Fitting an antibody to a guanylate kinase

A lysine stands on a helix of guanylate kinase from Epsilonproteobacteria, and the antibody Fv we start with reaches it with both chains, offering hydrophobic side chains and charges of both signs.

The target: MHNDFNLLILSGPSGAGKSTLTKYLQEKIPKTHFSLSTTTRKPREGEVDGLHYNFVSEEEFKQGIEKGQFLEWAIVHNHYYGTSKIPVEKALKEGKIVIFDIDVQGHEILKKHYPNACSVFISTKNQEILKERLLLRGTDSKETIEKRLINAYKEMQCLESFDYLIINEDLEKSKEIILSIAKTLVHRLKAFNFEKICKAWKNETL

The starting Fv: VH: EVQLVESGGGLVQPGGSLRLSCAASGFTVRLYIMHWVRQAPGKGLEWVASILRLMGVTYYADSVKGRFTISADTSKNTAYLQMNSLRAEDTAVYYCARRKRWYFDYWGQGTLVTVSS VL: DIQMTQSPSSLSASVGDRVTITCRASQRVDGNLYLAWYQQKPGKAPKLLIYSAIFPASGVPSRFSGSRSGTDFTLTISSLQPEDFATYYCQQDSIDNPPTFGQGTKVEIK

A model of the two together, with the target as the first chain:
Amino acid sequence: MHNDFNLLILSGPSGAGKSTLTKYLQEKIPKTHFSLSTTTRKPREGEVDGLHYNFVSEEEFKQGIEKGQFLEWAIVHNHYYGTSKIPVEKALKEGKIVIFDIDVQGHEILKKHYPNACSVFISTKNQEILKERLLLRGTDSKETIEKRLINAYKEMQCLESFDYLIINEDLEKSKEIILSIAKTLVHRLKAFNFEKICKAWKNETL
Amino acid sequence: EVQLVESGGGLVQPGGSLRLSCAASGFTVRLYIMHWVRQAPGKGLEWVASILRLMGVTYYADSVKGRFTISADTSKNTAYLQMNSLRAEDTAVYYCARRKRWYFDYWGQGTLVTVSS
Amino acid sequence: DIQMTQSPSSLSASVGDRVTITCRASQRVDGNLYLAWYQQKPGKAPKLLIYSAIFPASGVPSRFSGSRSGTDFTLTISSLQPEDFATYYCQQDSIDNPPTFGQGTKVEIK
Repeated sequence: MHNDFNLLILSGPSGAGKSTLTKYLQEKIPKTHFSLSTTTRKPREGEVDGLHYNFVSEEEFKQGIEKGQFLEWAIVHNHYYGTSKIPVEKALKEGKIVIFDIDVQGHEILKKHYPNACSVFISTKNQEILKERLLLRGTDSKETIEKRLINAYKEMQCLESFDYLIINEDLEKSKEIILSIAKTLVHRLKAFNFEKICKAWKNETL
Repeated sequence: EVQLVESGGGLVQPGGSLRLSCAASGFTVRLYIMHWVRQAPGKGLEWVASILRLMGVTYYADSVKGRFTISADTSKNTAYLQMNSLRAEDTAVYYCARRKRWYFDYWGQGTLVTVSS
Repeated sequence: DIQMTQSPSSLSASVGDRVTITCRASQRVDGNLYLAWYQQKPGKAPKLLIYSAIFPASGVPSRFSGSRSGTDFTLTISSLQPEDFATYYCQQDSIDNPPTFGQGTKVEIK
């Protein structure tokens, strides 16, 4: 049983403003659930289990894979990351909008599971903004920065599979746009039974 | 319909030069990472070079660095591989391939380069 | 650079057999290791078969499937058909490394 019209997937490069937009949605929409990732990496200073991530052992994660408990998962810096199925399904049963912040591969997997999920790519205006952020970190070689920019362009090539694009130049405008998208999720025509609507309008009992 | 057509292969002496062309249709070459991948007779696939014309970036395998130059002409929608100082071990079928995201989704039929004295 | 090691390098099988080819990356990498499988018949260009390790490309028969476990990737042909006798290559891409191919697995008729 799925109401995948309540699913909102955000993807895009690091630093595009996804976390800020996500927090704004949680503030403005009363019934939301942010799908918290599960990871095998140990918490860093200041991270709290159940708030930033669900922290589990590698053995627990692998058992979750075998039991089909993840909608999607990946290995990042020798640690597993994944999206747990049960909390998402619980939030959907409670009528909540479920928000995901995942990479383009996770988006591809989720759209296969939930074909009516709404997906939004959040981007910077251009590659120069991303390059400036990488340079400010000061830890990457020129060659590494080029590779990261090329990878970001490969991510941009996934745009065709998304429902919306937000170029986050003006944060206040981007907030207005993402809120409008979130408020209209369940008003898409496919979310309604056409025959039932027509019968009710005519005052016929279904 | 996406198509890639290689041309310019042939027989060449060691130390010689050859220029391969990859004429593309059905998409804009400037917007995709274009690749040359080669296959020596009876051997596997070896990546040779890549270009993303939009961002002005090129990459080369170590085995061809300094000898081969990849380029693209946006007005002709064509990628090129300039091969200089050719060696016997460069003998292969050369494929042009388009990358979309992280995968080579379209390949040409290849052009044979034979380096022999 | 990430090396991709395929096994076996060749195999002989009969029509109807279940065939499994494995591909191992030399190390874990940042982000997903993006992996593809290609089929190449003699005298022909490679053809994309599986992308993102698990998704069949457009028009690929359902008997082809991909899976992953850490740095190990598997291509499975559930019931081999006459047209499936070919050489299969895996190919990786990642954020910090150039694309590399496995050495190939030749599937021959028994």

That lysine is K154. Nearby, the target presents a largely hydrophobic patch at L149, I150 and Y153, a polar N151, and the acidic E108 and E160. Numbering runs sequentially along each chain. All structures and binding effects here are computed, and none is measured. Each variant is compared with the template, the best design so far.

How do heavy-chain L54P and W102F, with light-chain D93E, affect the starting design? L54 rests on the target's Y153. W102 lies against V104, K154, E155 and C158 and hydrogen-bonds to N151, while D93 forms a salt bridge with K154. The variant probably falls far below the template. It has no reliable modelled placement, and we cannot divide the blame among the mutations.

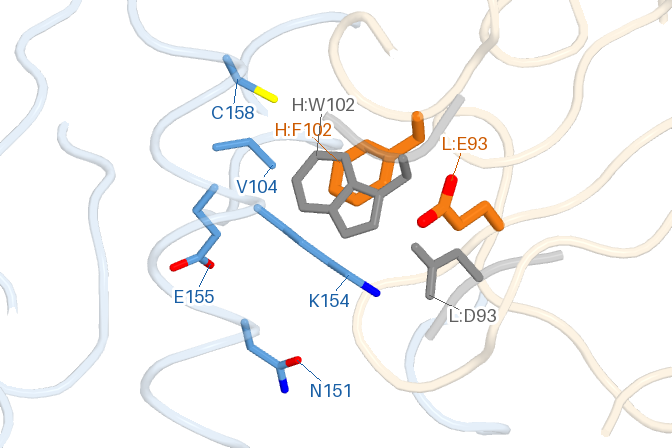
Heavy-chain W102F and light-chain D93E near V104, N151, K154, E155 and C158, with old side chains gray, new ones orange and target residues blue. Only one of the repeated predictions is pictured each time, with dashes for its possible hydrogen bonds; only those that persist from model to model count as bonds in the text.

Is light-chain N32W worth making? This CDR-L1 asparagine sits against the target's Q105. No, it is predicted to bind worse. The complex is too uncertain to show new contacts, though tryptophan may simply be too bulky here.

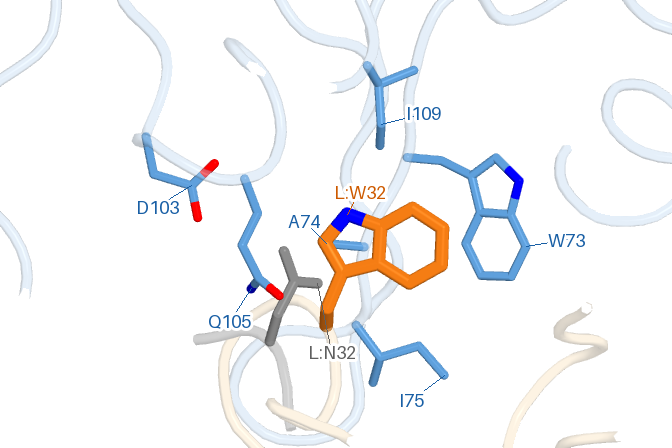
Light-chain N32W beside the target's W73, A74, I75, D103, Q105 and I109.

What do heavy-chain M55F and light-chain I95V do to predicted affinity? M55, in CDR-H2, covers the target's L149, I150 and Y153, and I95, in CDR-L3, touches N151. They are predicted to raise it, and both enter the template. F55 keeps L149 and Y153, and V95 touches R148 as well as N151. Heavy-chain V57 and Y59 pick up E146, although heavy-chain L31 loses its backbone hydrogen bond to Q157. A rigid ring plausibly suits the hydrophobic patch, but the credit belongs to the pair.

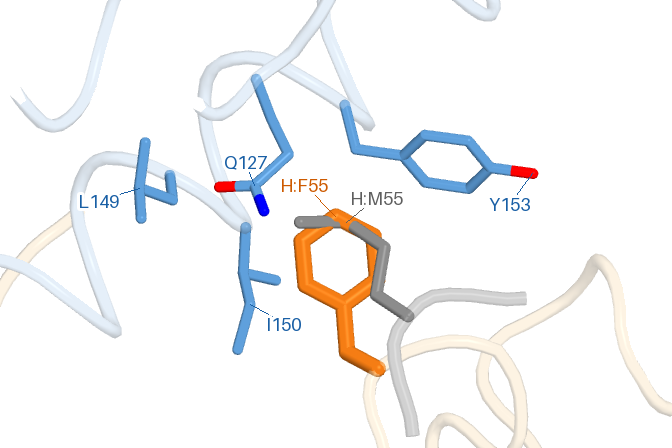
Heavy-chain M55F with the target's Q127, L149, I150 and Y153.

How does heavy-chain W102F fare by itself? This CDR-H3 tryptophan still contacts the target's V104, K154, E155 and C158 and bonds to N151. The variant probably underperforms the template by a wide margin, and no dependable binding arrangement emerges. Phenylalanine is smaller and lacks the indole NH, so in these surroundings it may leave a gap and deprive N151 of a partner.

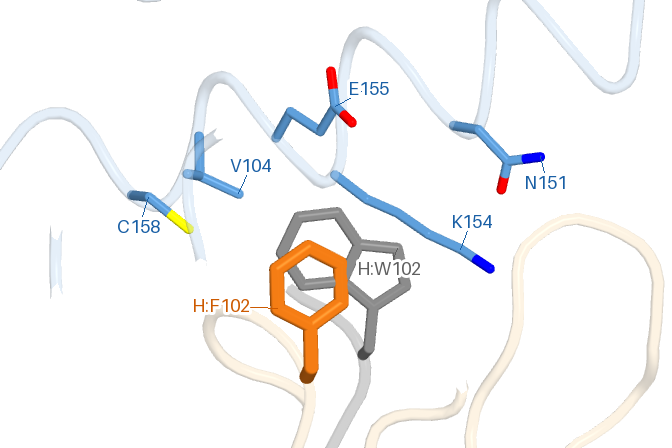
Heavy-chain W102F among the target's V104, N151, K154, E155 and C158.

Would light-chain Y34R be worth synthesizing? The tyrosine, in CDR-L1, leans on the target's Q105. No, weaker binding is expected. R34 hydrogen-bonds to N151 and its loop gains contacts with I75 and H77, but heavy-chain L52 and Y59 let go of I150, and Y59 loses E146. Perhaps the new bond adds little while heavy-chain W102 already serves N151.

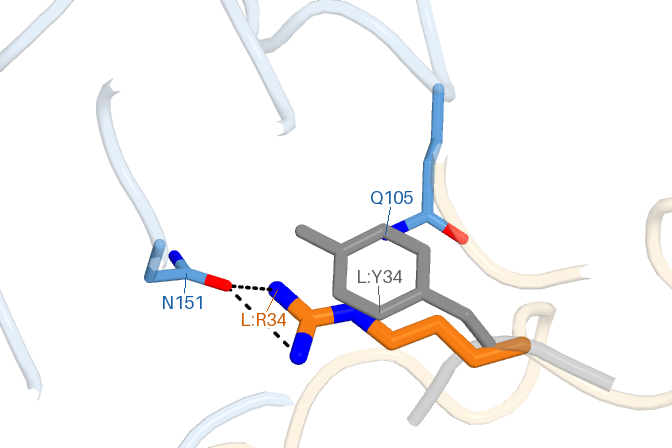
Light-chain Y34R with the target's Q105 and N151.

What happens to computed affinity with light-chain S52A? This CDR-L2 serine touches the target's Q105 and hydrogen-bonds to E108. Predicted affinity drops sharply. Alanine cannot make that bond, but with no trustworthy model of the complex, the cause remains open.

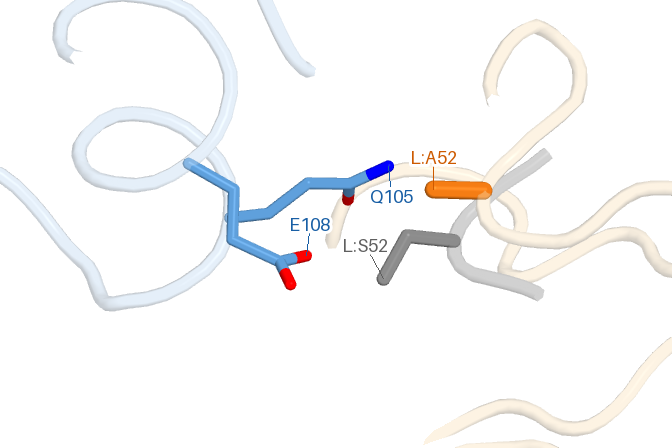
Light-chain S52A beside the target's Q105 and E108.

How do heavy-chain L54T and R101L, with light-chain V95A, compare with the template? L54 contacts the target's Y153, and V95 contacts R148 and N151. R101, in CDR-H3, forms a salt bridge with E108, lies along Q157 and C158, and bonds to Q157 through its backbone. The variant probably performs far worse, and its placement is unresolved. It gives up a charge and some hydrophobic bulk at once, so either could matter.

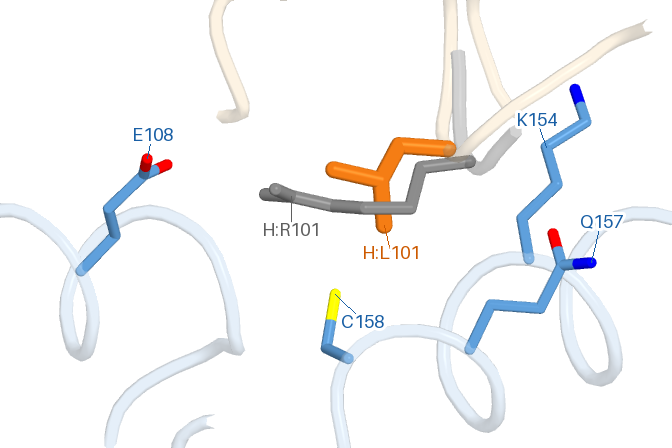
Heavy-chain R101L with the target's E108, K154, Q157 and C158.

Is it worth combining heavy-chain R99Q and W102F with light-chain Y34R? R99, in CDR-H3, holds a positive charge close to the target's K154. W102 bonds to N151 and packs against V104, K154, E155 and C158, and Y34 touches Q105. Yes, the variant is predicted to bind more tightly, and all three are carried forward. Q99 only grazes K154 and Q157. F102 retains the packing, while R34 contacts Q105 and bonds to N151, at the price of sitting near K154. Heavy-chain L31 also regains its bond to Q157.

Why would two mutations that lose separately belong to a gain? One reading is that R34 takes over the N151 bond that F102 cannot make, while Q99 removes a positive charge just as R34 brings one in. R99Q is never tested alone, so its share is unknown.

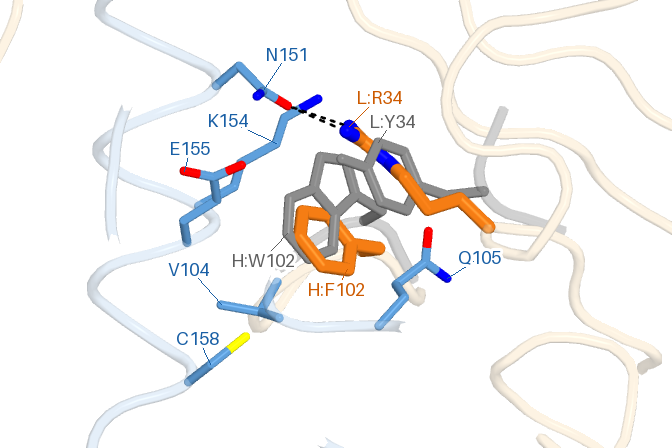
Heavy-chain W102F and light-chain Y34R with the target's V104, Q105, N151, K154, E155 and C158.

What does light-chain D93E alone do to modelled affinity? The CDR-L3 aspartate is paired with the target's K154. The mutation raises predicted affinity and joins the template. E93 keeps the salt bridge and also packs against the lysine, and heavy-chain Y59 returns to I150. The extra methylene probably gives a closer fit with the same charge. Its presence in the first, much poorer variant evidently told us little about it.

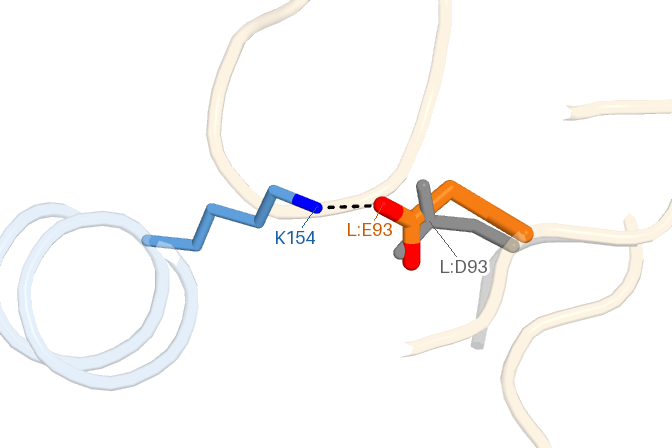
Light-chain D93E beside the target's K154.

How do heavy-chain R101F and light-chain R34E affect the design? R101 bridges to the target's E108 and contacts Q157 and C158. R34 touches Q105 and bonds to N151, close to K154. The pair probably leaves the design far behind the template. F101 keeps the backbone bond and settles against V104, E155 and C158, but the salt bridge is gone. E34 merely brushes Q105 and does not pair with K154. Heavy-chain F55 and Y59 lose contacts too. New packing apparently cannot replace the polar links, though we cannot separate the two mutations.

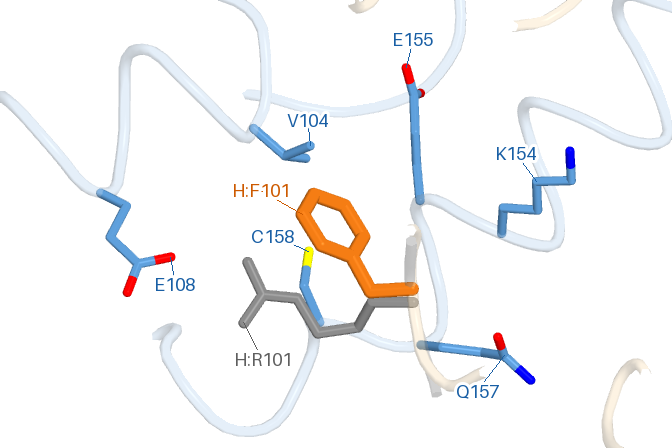
Heavy-chain R101F with the target's V104, E108, K154, E155, Q157 and C158.

Is heavy-chain R101L worth making on its own? Again the arginine supplies the salt bridge to the target's E108 and contacts with Q157 and C158. No, it is expected to bind less tightly. L101 keeps only the backbone bond to Q157, while light-chain S52 loses E108 and light-chain R34 loses Q105. With the position isolated, we can infer that arginine's reach and charge suit it.

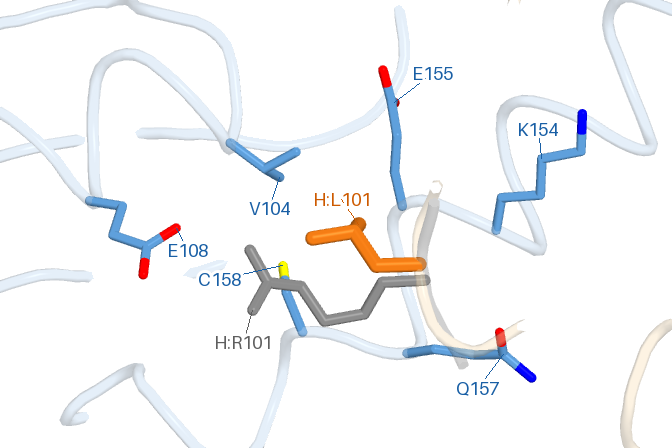
Heavy-chain R101L among the target's V104, E108, K154, E155, Q157 and C158.

Where does heavy-chain F55K take computed affinity? In the current template, the ring covers the target's L149, I150 and Y153. The prediction is that affinity falls. K55 hydrogen-bonds to Q127 and still touches I150, but leaves L149 and Y153. An exposed hydrogen bond is probably poor payment for uncovering a hydrophobic patch.

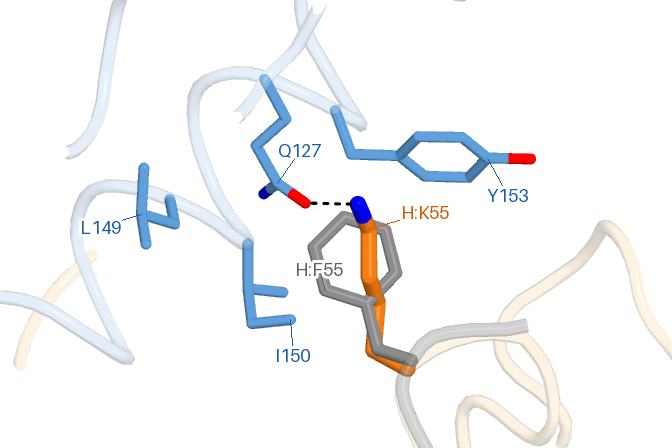
Heavy-chain F55K with the target's Q127, L149, I150 and Y153.

How does heavy-chain L54I measure up? The CDR-H2 leucine rests on the target's Y153. The variant probably matches the template, which keeps its leucine. I54 touches the same tyrosine, suggesting that either branched hydrophobic shape serves.

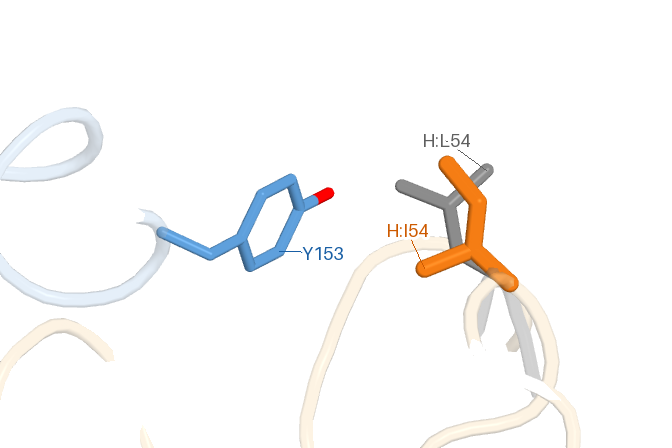
Heavy-chain L54I beside the target's Y153.

Would light-chain S52G repay synthesis? The serine hydrogen-bonds to the target's E108. Probably not, since predicted binding looks about the same, and the serine stays. G52 makes no lasting contact with the target, so the bond seems dispensable here. Its loss alone is therefore a doubtful explanation for S52A, which was made on an earlier template. The contacts do not explain the difference.

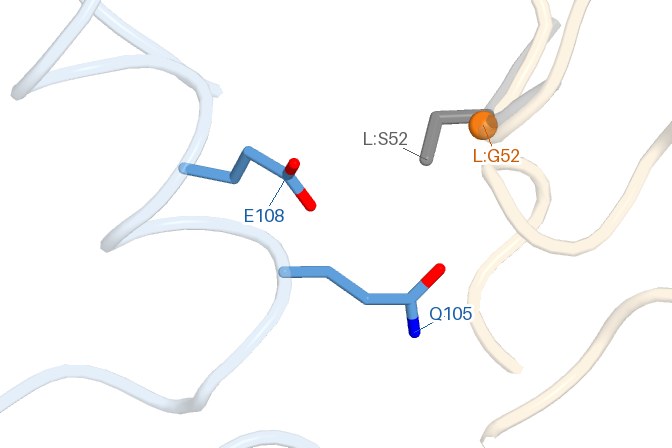
Light-chain S52G beside the target's Q105 and E108.

The best design carries heavy-chain M55F, R99Q and W102F and light-chain Y34R, D93E and I95V. It is predicted to bind far better than the start, with a confidently modelled interface.

Its sequence: VH: EVQLVESGGGLVQPGGSLRLSCAASGFTVRLYIMHWVRQAPGKGLEWVASILRLFGVTYYADSVKGRFTISADTSKNTAYLQMNSLRAEDTAVYYCARQKRFYFDYWGQGTLVTVSS VL: DIQMTQSPSSLSASVGDRVTITCRASQRVDGNLRLAWYQQKPGKAPKLLIYSAIFPASGVPSRFSGSRSGTDFTLTISSLQPEDFATYYCQQESVDNPPTFGQGTKVEIK

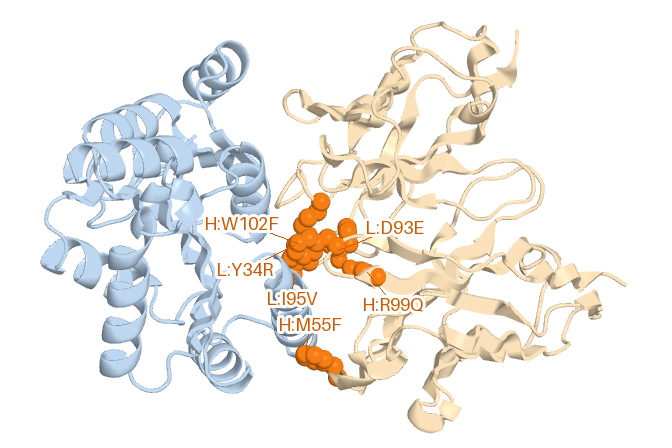
The whole final complex, with the target pale blue, the binder pale orange and side chains that differ from the start as orange spheres.

So what does this target want? The predictions favor hydrophobic cover for its L149, I150 and Y153, supplied by phenylalanine at heavy-chain 55 and leucine or isoleucine at heavy-chain 54. They favor glutamate at light-chain 93 against K154, and arginine at heavy-chain 101 reaching E108. Heavy-chain 102 carries an aromatic ring against V104, K154, E155 and C158, and N151 appears to need a hydrogen-bond partner. Tryptophan does both jobs, but the preferred design divides them between heavy-chain F102 and light-chain R34, alongside a neutral heavy-chain Q99.

The predictions argue against making W102F or Y34R alone, and against lysine at heavy-chain 55, a hydrophobic replacement at heavy-chain 101, tryptophan at light-chain 32 or alanine at light-chain 52. Around K154 and N151 especially, they favor choosing side chains as a group, with each one's charge and hydrogen bonds judged against its neighbours'.